User: The target is an HTH iclR-type domain-containing protein from Burkholderiales.

Target sequence: MADEKAQSEPTGEIDPAIVDVLLVLGQAGIEAAGGPWSLARIAKRAQLPMSVLRRVLTQLESAGLAEVSIEENGRGHASLTPEGAALAAQWFSDPA

Starting minibinder: SSLKDLIKFIKSIIKYLLENGVGDEKEKRAIKILVDEIIERLKELKEELEKNPEKKRQIRVTLKLFRIVLENAGMDKEVDKVLKAIEEIIN

The predicted pose of the binder on its target:
């Protein structure tokens, strides 16, 4: 019997984190009273390690689905692009 | 419409992969075949894509998500194929 972990393996497995991040960013857009959410807030809401969040955001940004902005102190914030918002709306509503 | 059916098909594959992961080599081979079929279908539907900008947008964003899911699965050749299809057929 192999020493199997309940935790995720590094590669080769699909991580649902991308959908979790998409949902949280969609929620952040609806709650836009305070502007884009910080990466720390997004990570906390999604219950993800910062390293996982950064990887997912890099993937979303490379695909034009999210934007990451950097403030003067180096802190990051993220939001959905119009295409990312369209994807989130399409994905989380009933299929058309 | 054929475009609506294609969008639904791609979404069902993404949902399956997100819920179940990529299992063994048999499933990996099946996904490779499905990617080739999706790209061939897009080529066949190119005129329809040009006539339907809203469906074209929907396919584009769905393929962008599909590419990310394939990348997470370590299927780099399929990632390259989907990126090429976005560039050459959709955009």

All structures and binding outcomes discussed here are computed rather than measured. What does the binder mutation I7L do?

Reply: Computed binding goes up, and I7L is carried forward. In the binder's first helix, Ile7 only grazes target Gln90, and Leu7 does the same, so the contacts do not explain the gain.

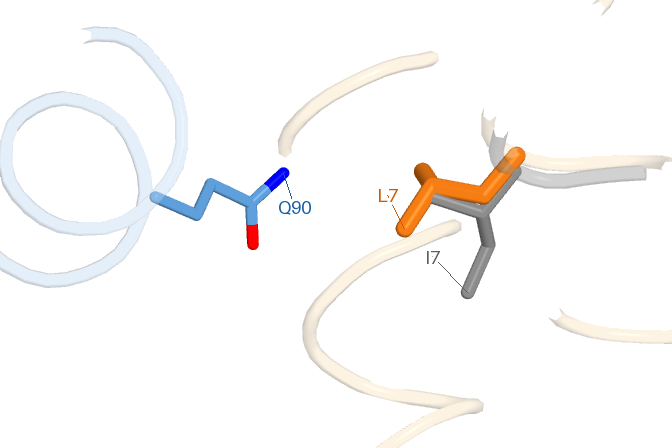
I7L is shown near target Gln90, with the old side chain in gray, the new one in orange and the target in blue. The close-ups each come from a single predicted structure, whose polar contacts are dashed; the text follows the consensus of the predictions, so the two can differ.

User: What about adding N72H?

Reply: This variant is a far poorer predicted binder. Asn72, in the binder's third helix, hydrogen-bonds to target Gln59, whereas with histidine the binder has no reliable placement. The larger ring may be unable to reproduce the small amide's bonding geometry.

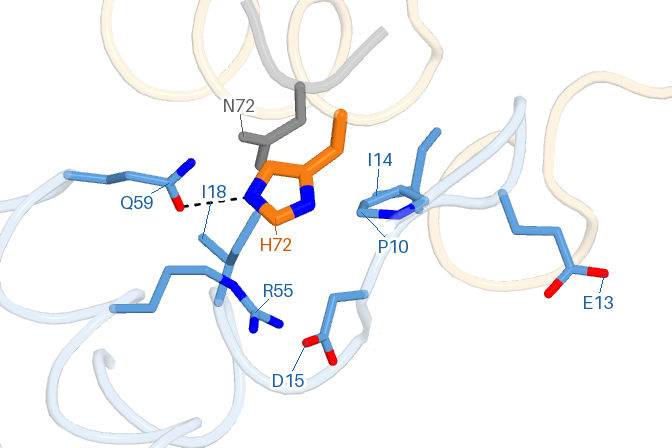
N72H is shown with target residues including Ile14, Asp15 and Gln59.

User: How does V61I fare?

Reply: The modelled interface deteriorates sharply. Binder Val61, in the third helix, rests against target Glu83 and Leu87. Isoleucine keeps both contacts and also reaches target Ala86 and Gln90. Touching more residues need not help, and the extra carbon may crowd a snug site.

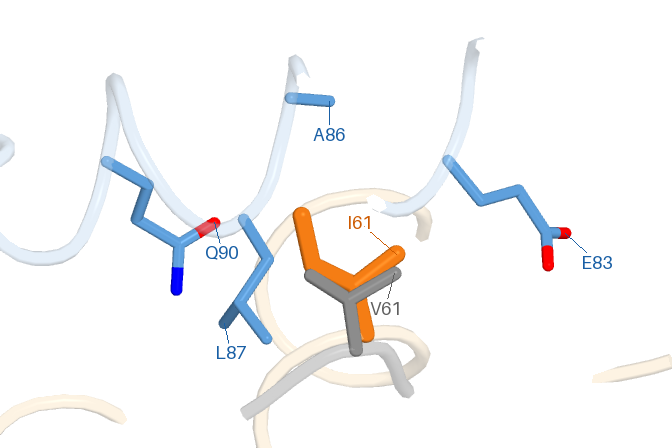
V61I is shown with target Glu83, Ala86, Leu87 and Gln90.

User: What happens with K64R?

Reply: Computed binding goes down. Lys64, on the binder's third helix, lies against target Ala63 and Leu65 and forms a salt bridge with target Glu83. Arginine retains only the Leu65 contact, although binder Lys11 gains one with target Gln90. Positive charge alone seems insufficient, perhaps because arginine's broad tip fits differently.

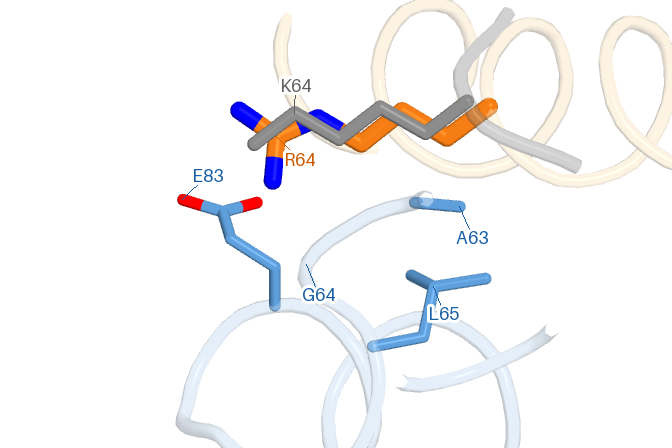
K64R is shown with target Ala63, Gly64, Leu65 and Glu83.

User: And N72L?

Reply: It is predicted to destabilize the complex greatly, leaving no dependable binding arrangement. Leucine is close to binder Asn72 in size, but its side chain cannot hydrogen-bond to target Gln59. Together with histidine, this suggests that both polarity and shape matter here.

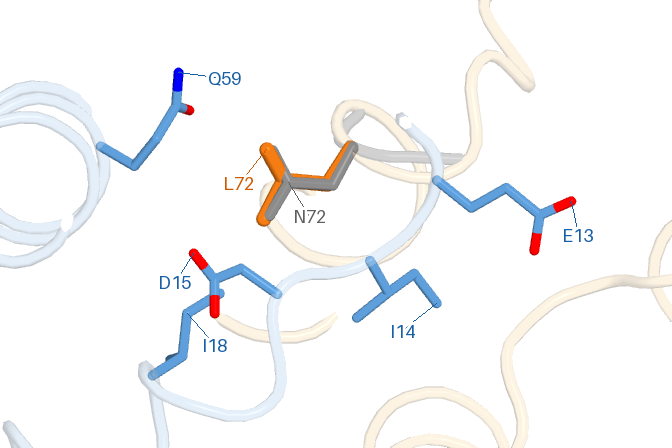
N72L is shown with target residues including Asp15, Ile18 and Gln59.

User: What does I14S do in the binder?

Reply: Computed binding drops steeply. Binder Ile14, in the first helix, sits against target Trp91, and with serine the docking becomes uncertain. A small polar side chain probably cannot replace that hydrophobic cover and may also weaken the binder's own core.

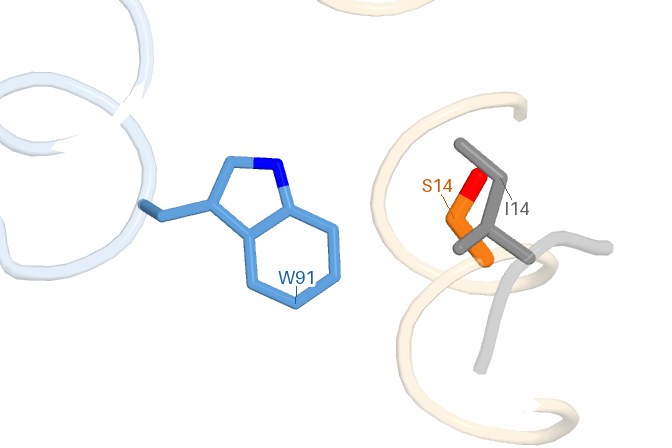
Binder mutation I14S is shown beside target Trp91.

User: How about K64E?

Reply: The variant is a much poorer predicted binder, with no trustworthy pose. Glutamate replaces binder Lys64's positive charge with a negative one, which would remove the salt bridge and probably repel target Glu83.

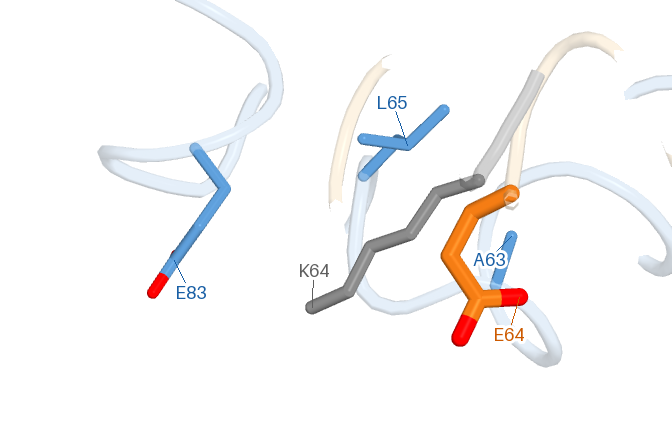
K64E is shown with target Ala63, Leu65 and Glu83.

User: What comes of Q58Y+K64R?

Reply: The modelled interface deteriorates severely, and the binder cannot be placed with confidence. Before the change, Gln58 in its third helix touches target Gln90 and makes a backbone hydrogen bond to it, while its Lys64 pairs with target Glu83. K64R alone does less harm, so the bulky tyrosine probably adds to the damage, but it is not tested separately.

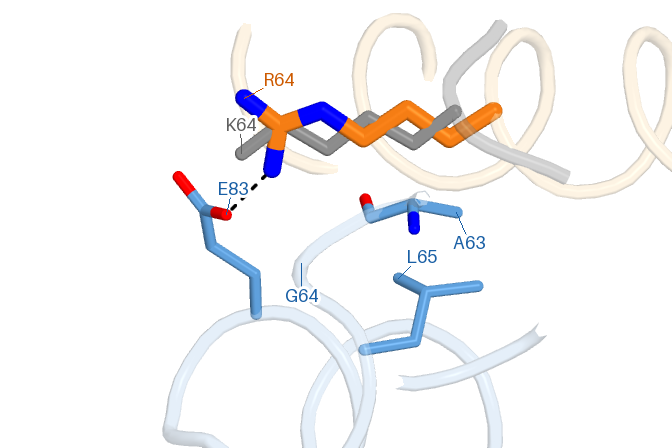
The K64R part of Q58Y+K64R is shown with target Ala63, Gly64, Leu65 and Glu83.

User: What is the result for V61Y?

Reply: Computed binding falls a long way. Binder Val61 fits against target Glu83 and Leu87, but tyrosine yields no convincing complex. As with isoleucine, limited room is a plausible reason.

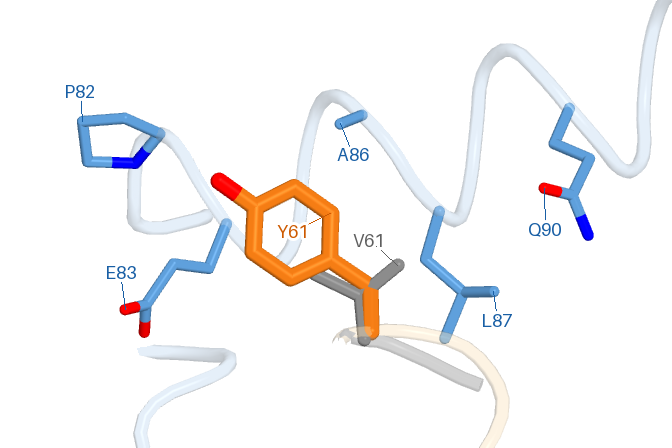
V61Y is shown with target residues including Glu83, Leu87 and Gln90.

User: And V22D+R67K?

Reply: The pair is predicted to destabilize the complex strongly, and its geometry becomes unclear. Binder Val22, in a loop, has no lasting target contact, and binder Arg67, in the third helix, only brushes target Ser62 and Ala63. Such sparse contacts do not explain the loss, and neither mutation can be singled out. The best design so far still carries only I7L.

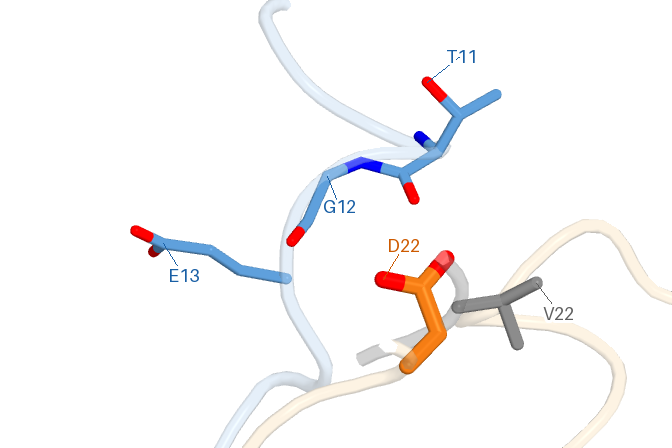
The V22D part of V22D+R67K is shown with target Thr11, Gly12 and Glu13.

User: How does G23M+T62W compare?

Reply: The modelled interface improves, and both mutations are kept. In the binder's third helix, Thr62 hydrogen-bonds to target Gln90. Trp62 also bonds to it, while packing against target Leu87, Gln90 and Trp91. In the binder's loop, Gly23 has no steady partner, and Met23 lightly touches target Ile14.

Meanwhile, binder Lys11 and Ile14 lose contact with target Trp91, and binder Gln58 loses its backbone hydrogen bond to target Gln90. Tryptophan's broad hydrophobic ring may outweigh these losses, although neither mutation is tested alone.

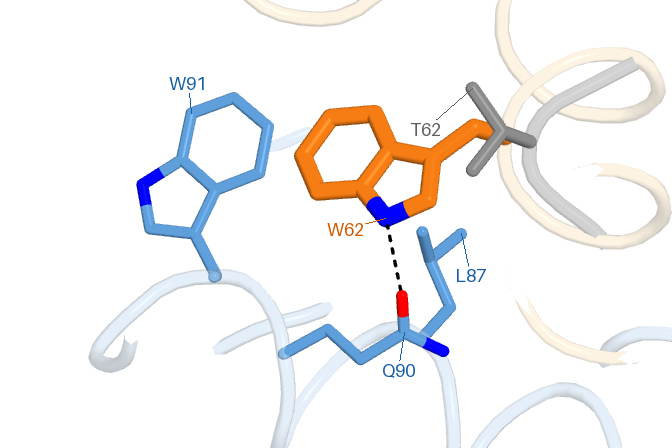
The T62W part of G23M+T62W is shown with target Leu87, Gln90 and Trp91.

User: What does K11N do on that background?

Reply: It makes a far poorer predicted binder. In the best design so far, Lys11 of the first helix hydrogen-bonds to the backbone of target Ser93. Asparagine may be too short to reach it, though no reliable pose is available to show this.

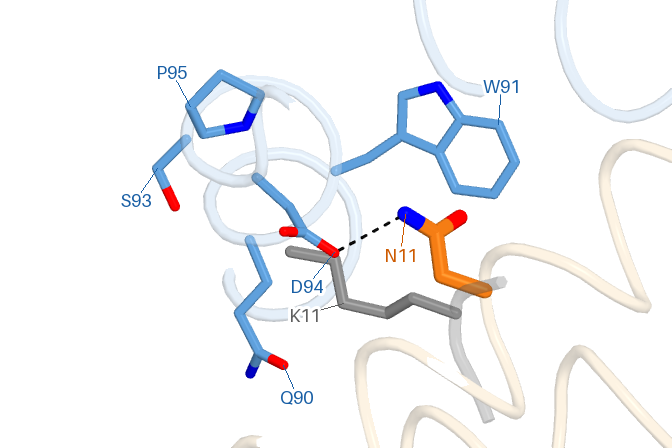
K11N is shown with target residues including Gln90, Trp91 and Ser93.

User: What about L17F?

Reply: Computed binding goes up sharply, and L17F joins the best design so far. Like the leucine it replaces in the binder's first helix, Phe17 presses against target Ile14. The new contacts appear elsewhere: binder Leu18 meets target Ile18, binder Met23 and target Gly12 form a hydrogen bond between their backbones, and binder Arg67 bonds to the backbone of target Ser62. The larger ring may seat the target's loop better, helping other contacts form.

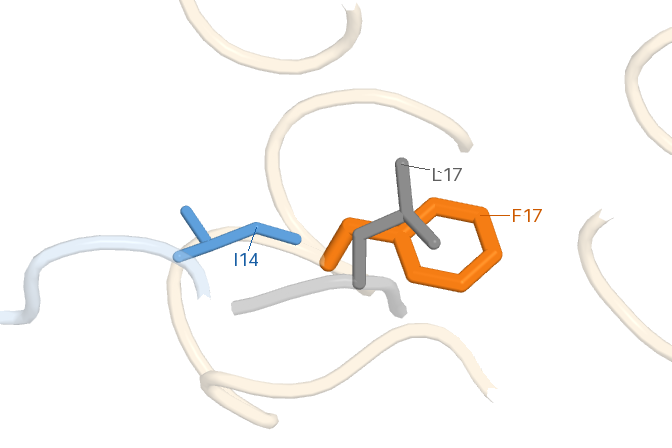
L17F is shown beside target Ile14.

User: How does D76Y turn out?

Reply: It is predicted to destabilize the complex considerably. Neither aspartate nor tyrosine at this position in the binder's fourth helix makes a persistent target contact, so the contacts leave this result unexplained.

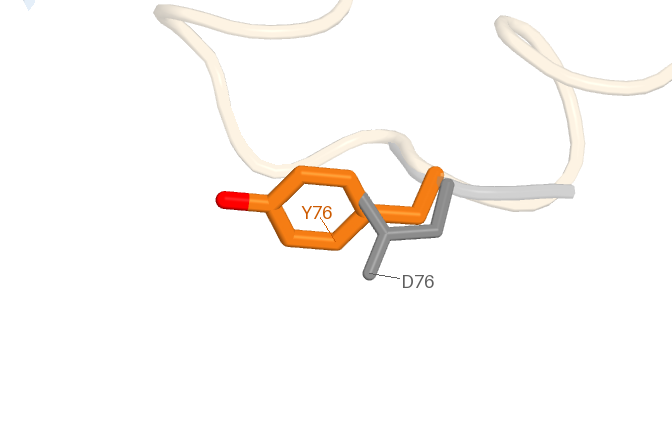
D76Y is shown with no target residue close enough to draw.

User: And V61A?

Reply: Computed binding is essentially unchanged, and the binder keeps Val61. Alanine still touches target Glu83 and Leu87. Binder Lys64 gains contact with target Ala63, and binder Leu65 with target Leu65, while binder Trp62 stops packing against target Gln90. The site appears to tolerate a smaller side chain, although the larger ones were tried on an earlier background.

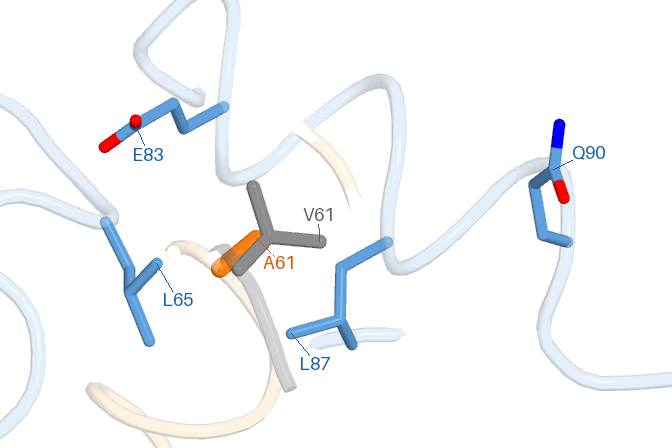
V61A is shown with target Leu65, Glu83, Leu87 and Gln90.

User: What is the effect of L18V?

Reply: The modelled interface deteriorates greatly, so Leu18 stays. From the binder's first helix, leucine spans target Ile18, Val19 and Trp91, whereas valine reaches only Val19. The hydrogen bonds from binder Met23 and Arg67 to the target backbone also disappear, as does binder Asn72's contact with target Ile14. Leucine's extra length probably helps hold the wider interface in place.

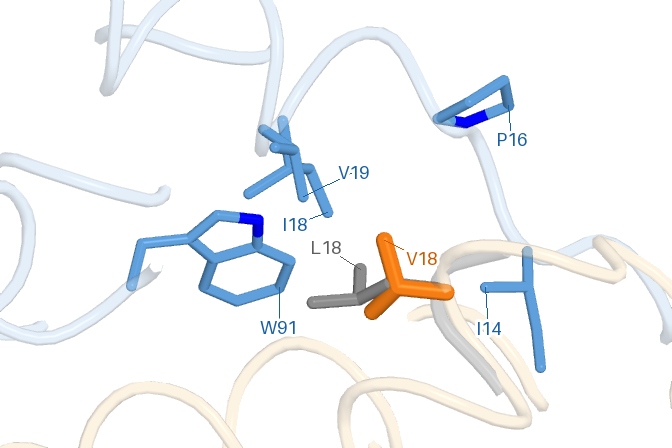
L18V is shown with target residues including Ile18, Val19 and Trp91.

User: Which design is best overall?

Reply: The one carrying I7L+L17F+G23M+T62W, a far better predicted binder than the start, with a confidently modelled interface.

Its sequence is: SSLKDLLKFIKSIIKYFLENGVMDEKEKRAIKILVDEIIERLKELKEELEKNPEKKRQIRVWLKLFRIVLENAGMDKEVDKVLKAIEEIIN

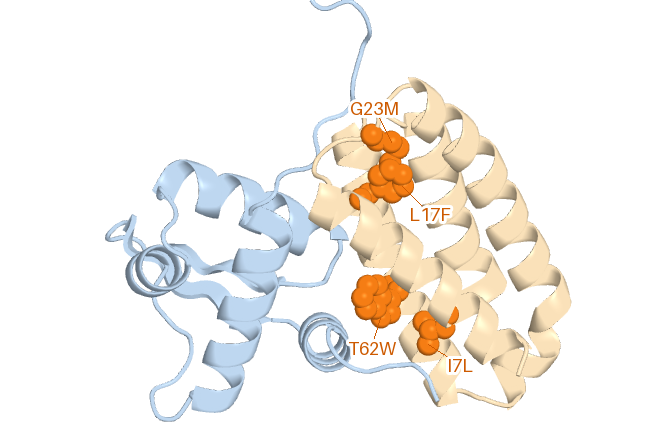
The whole complex shows the target in pale blue and the binder in pale orange, with the side chains of I7L+L17F+G23M+T62W as orange spheres.

User: What does this target want from a binder?

Reply: The predictions favor substantial hydrophobic side chains on the binder: Phe17 against target Ile14, and Leu18 across target Ile18, Val19 and Trp91. Binder Trp62 covers target Leu87, Gln90 and Trp91, though its benefit is seen only together with Met23. Binder position 61 suits a small residue, valine or alanine.

They also favor specific polar partners: binder Lys64 for target Glu83, binder Asn72 for target Gln59, and binder Lys11 for the target backbone at Ser93.

In the binder, they disfavor enlarging Val61, shortening Leu18 or Lys11, turning Ile14 into serine, replacing Lys64 with arginine or glutamate, exchanging Asn72 for histidine or leucine, and putting tyrosine at position 76.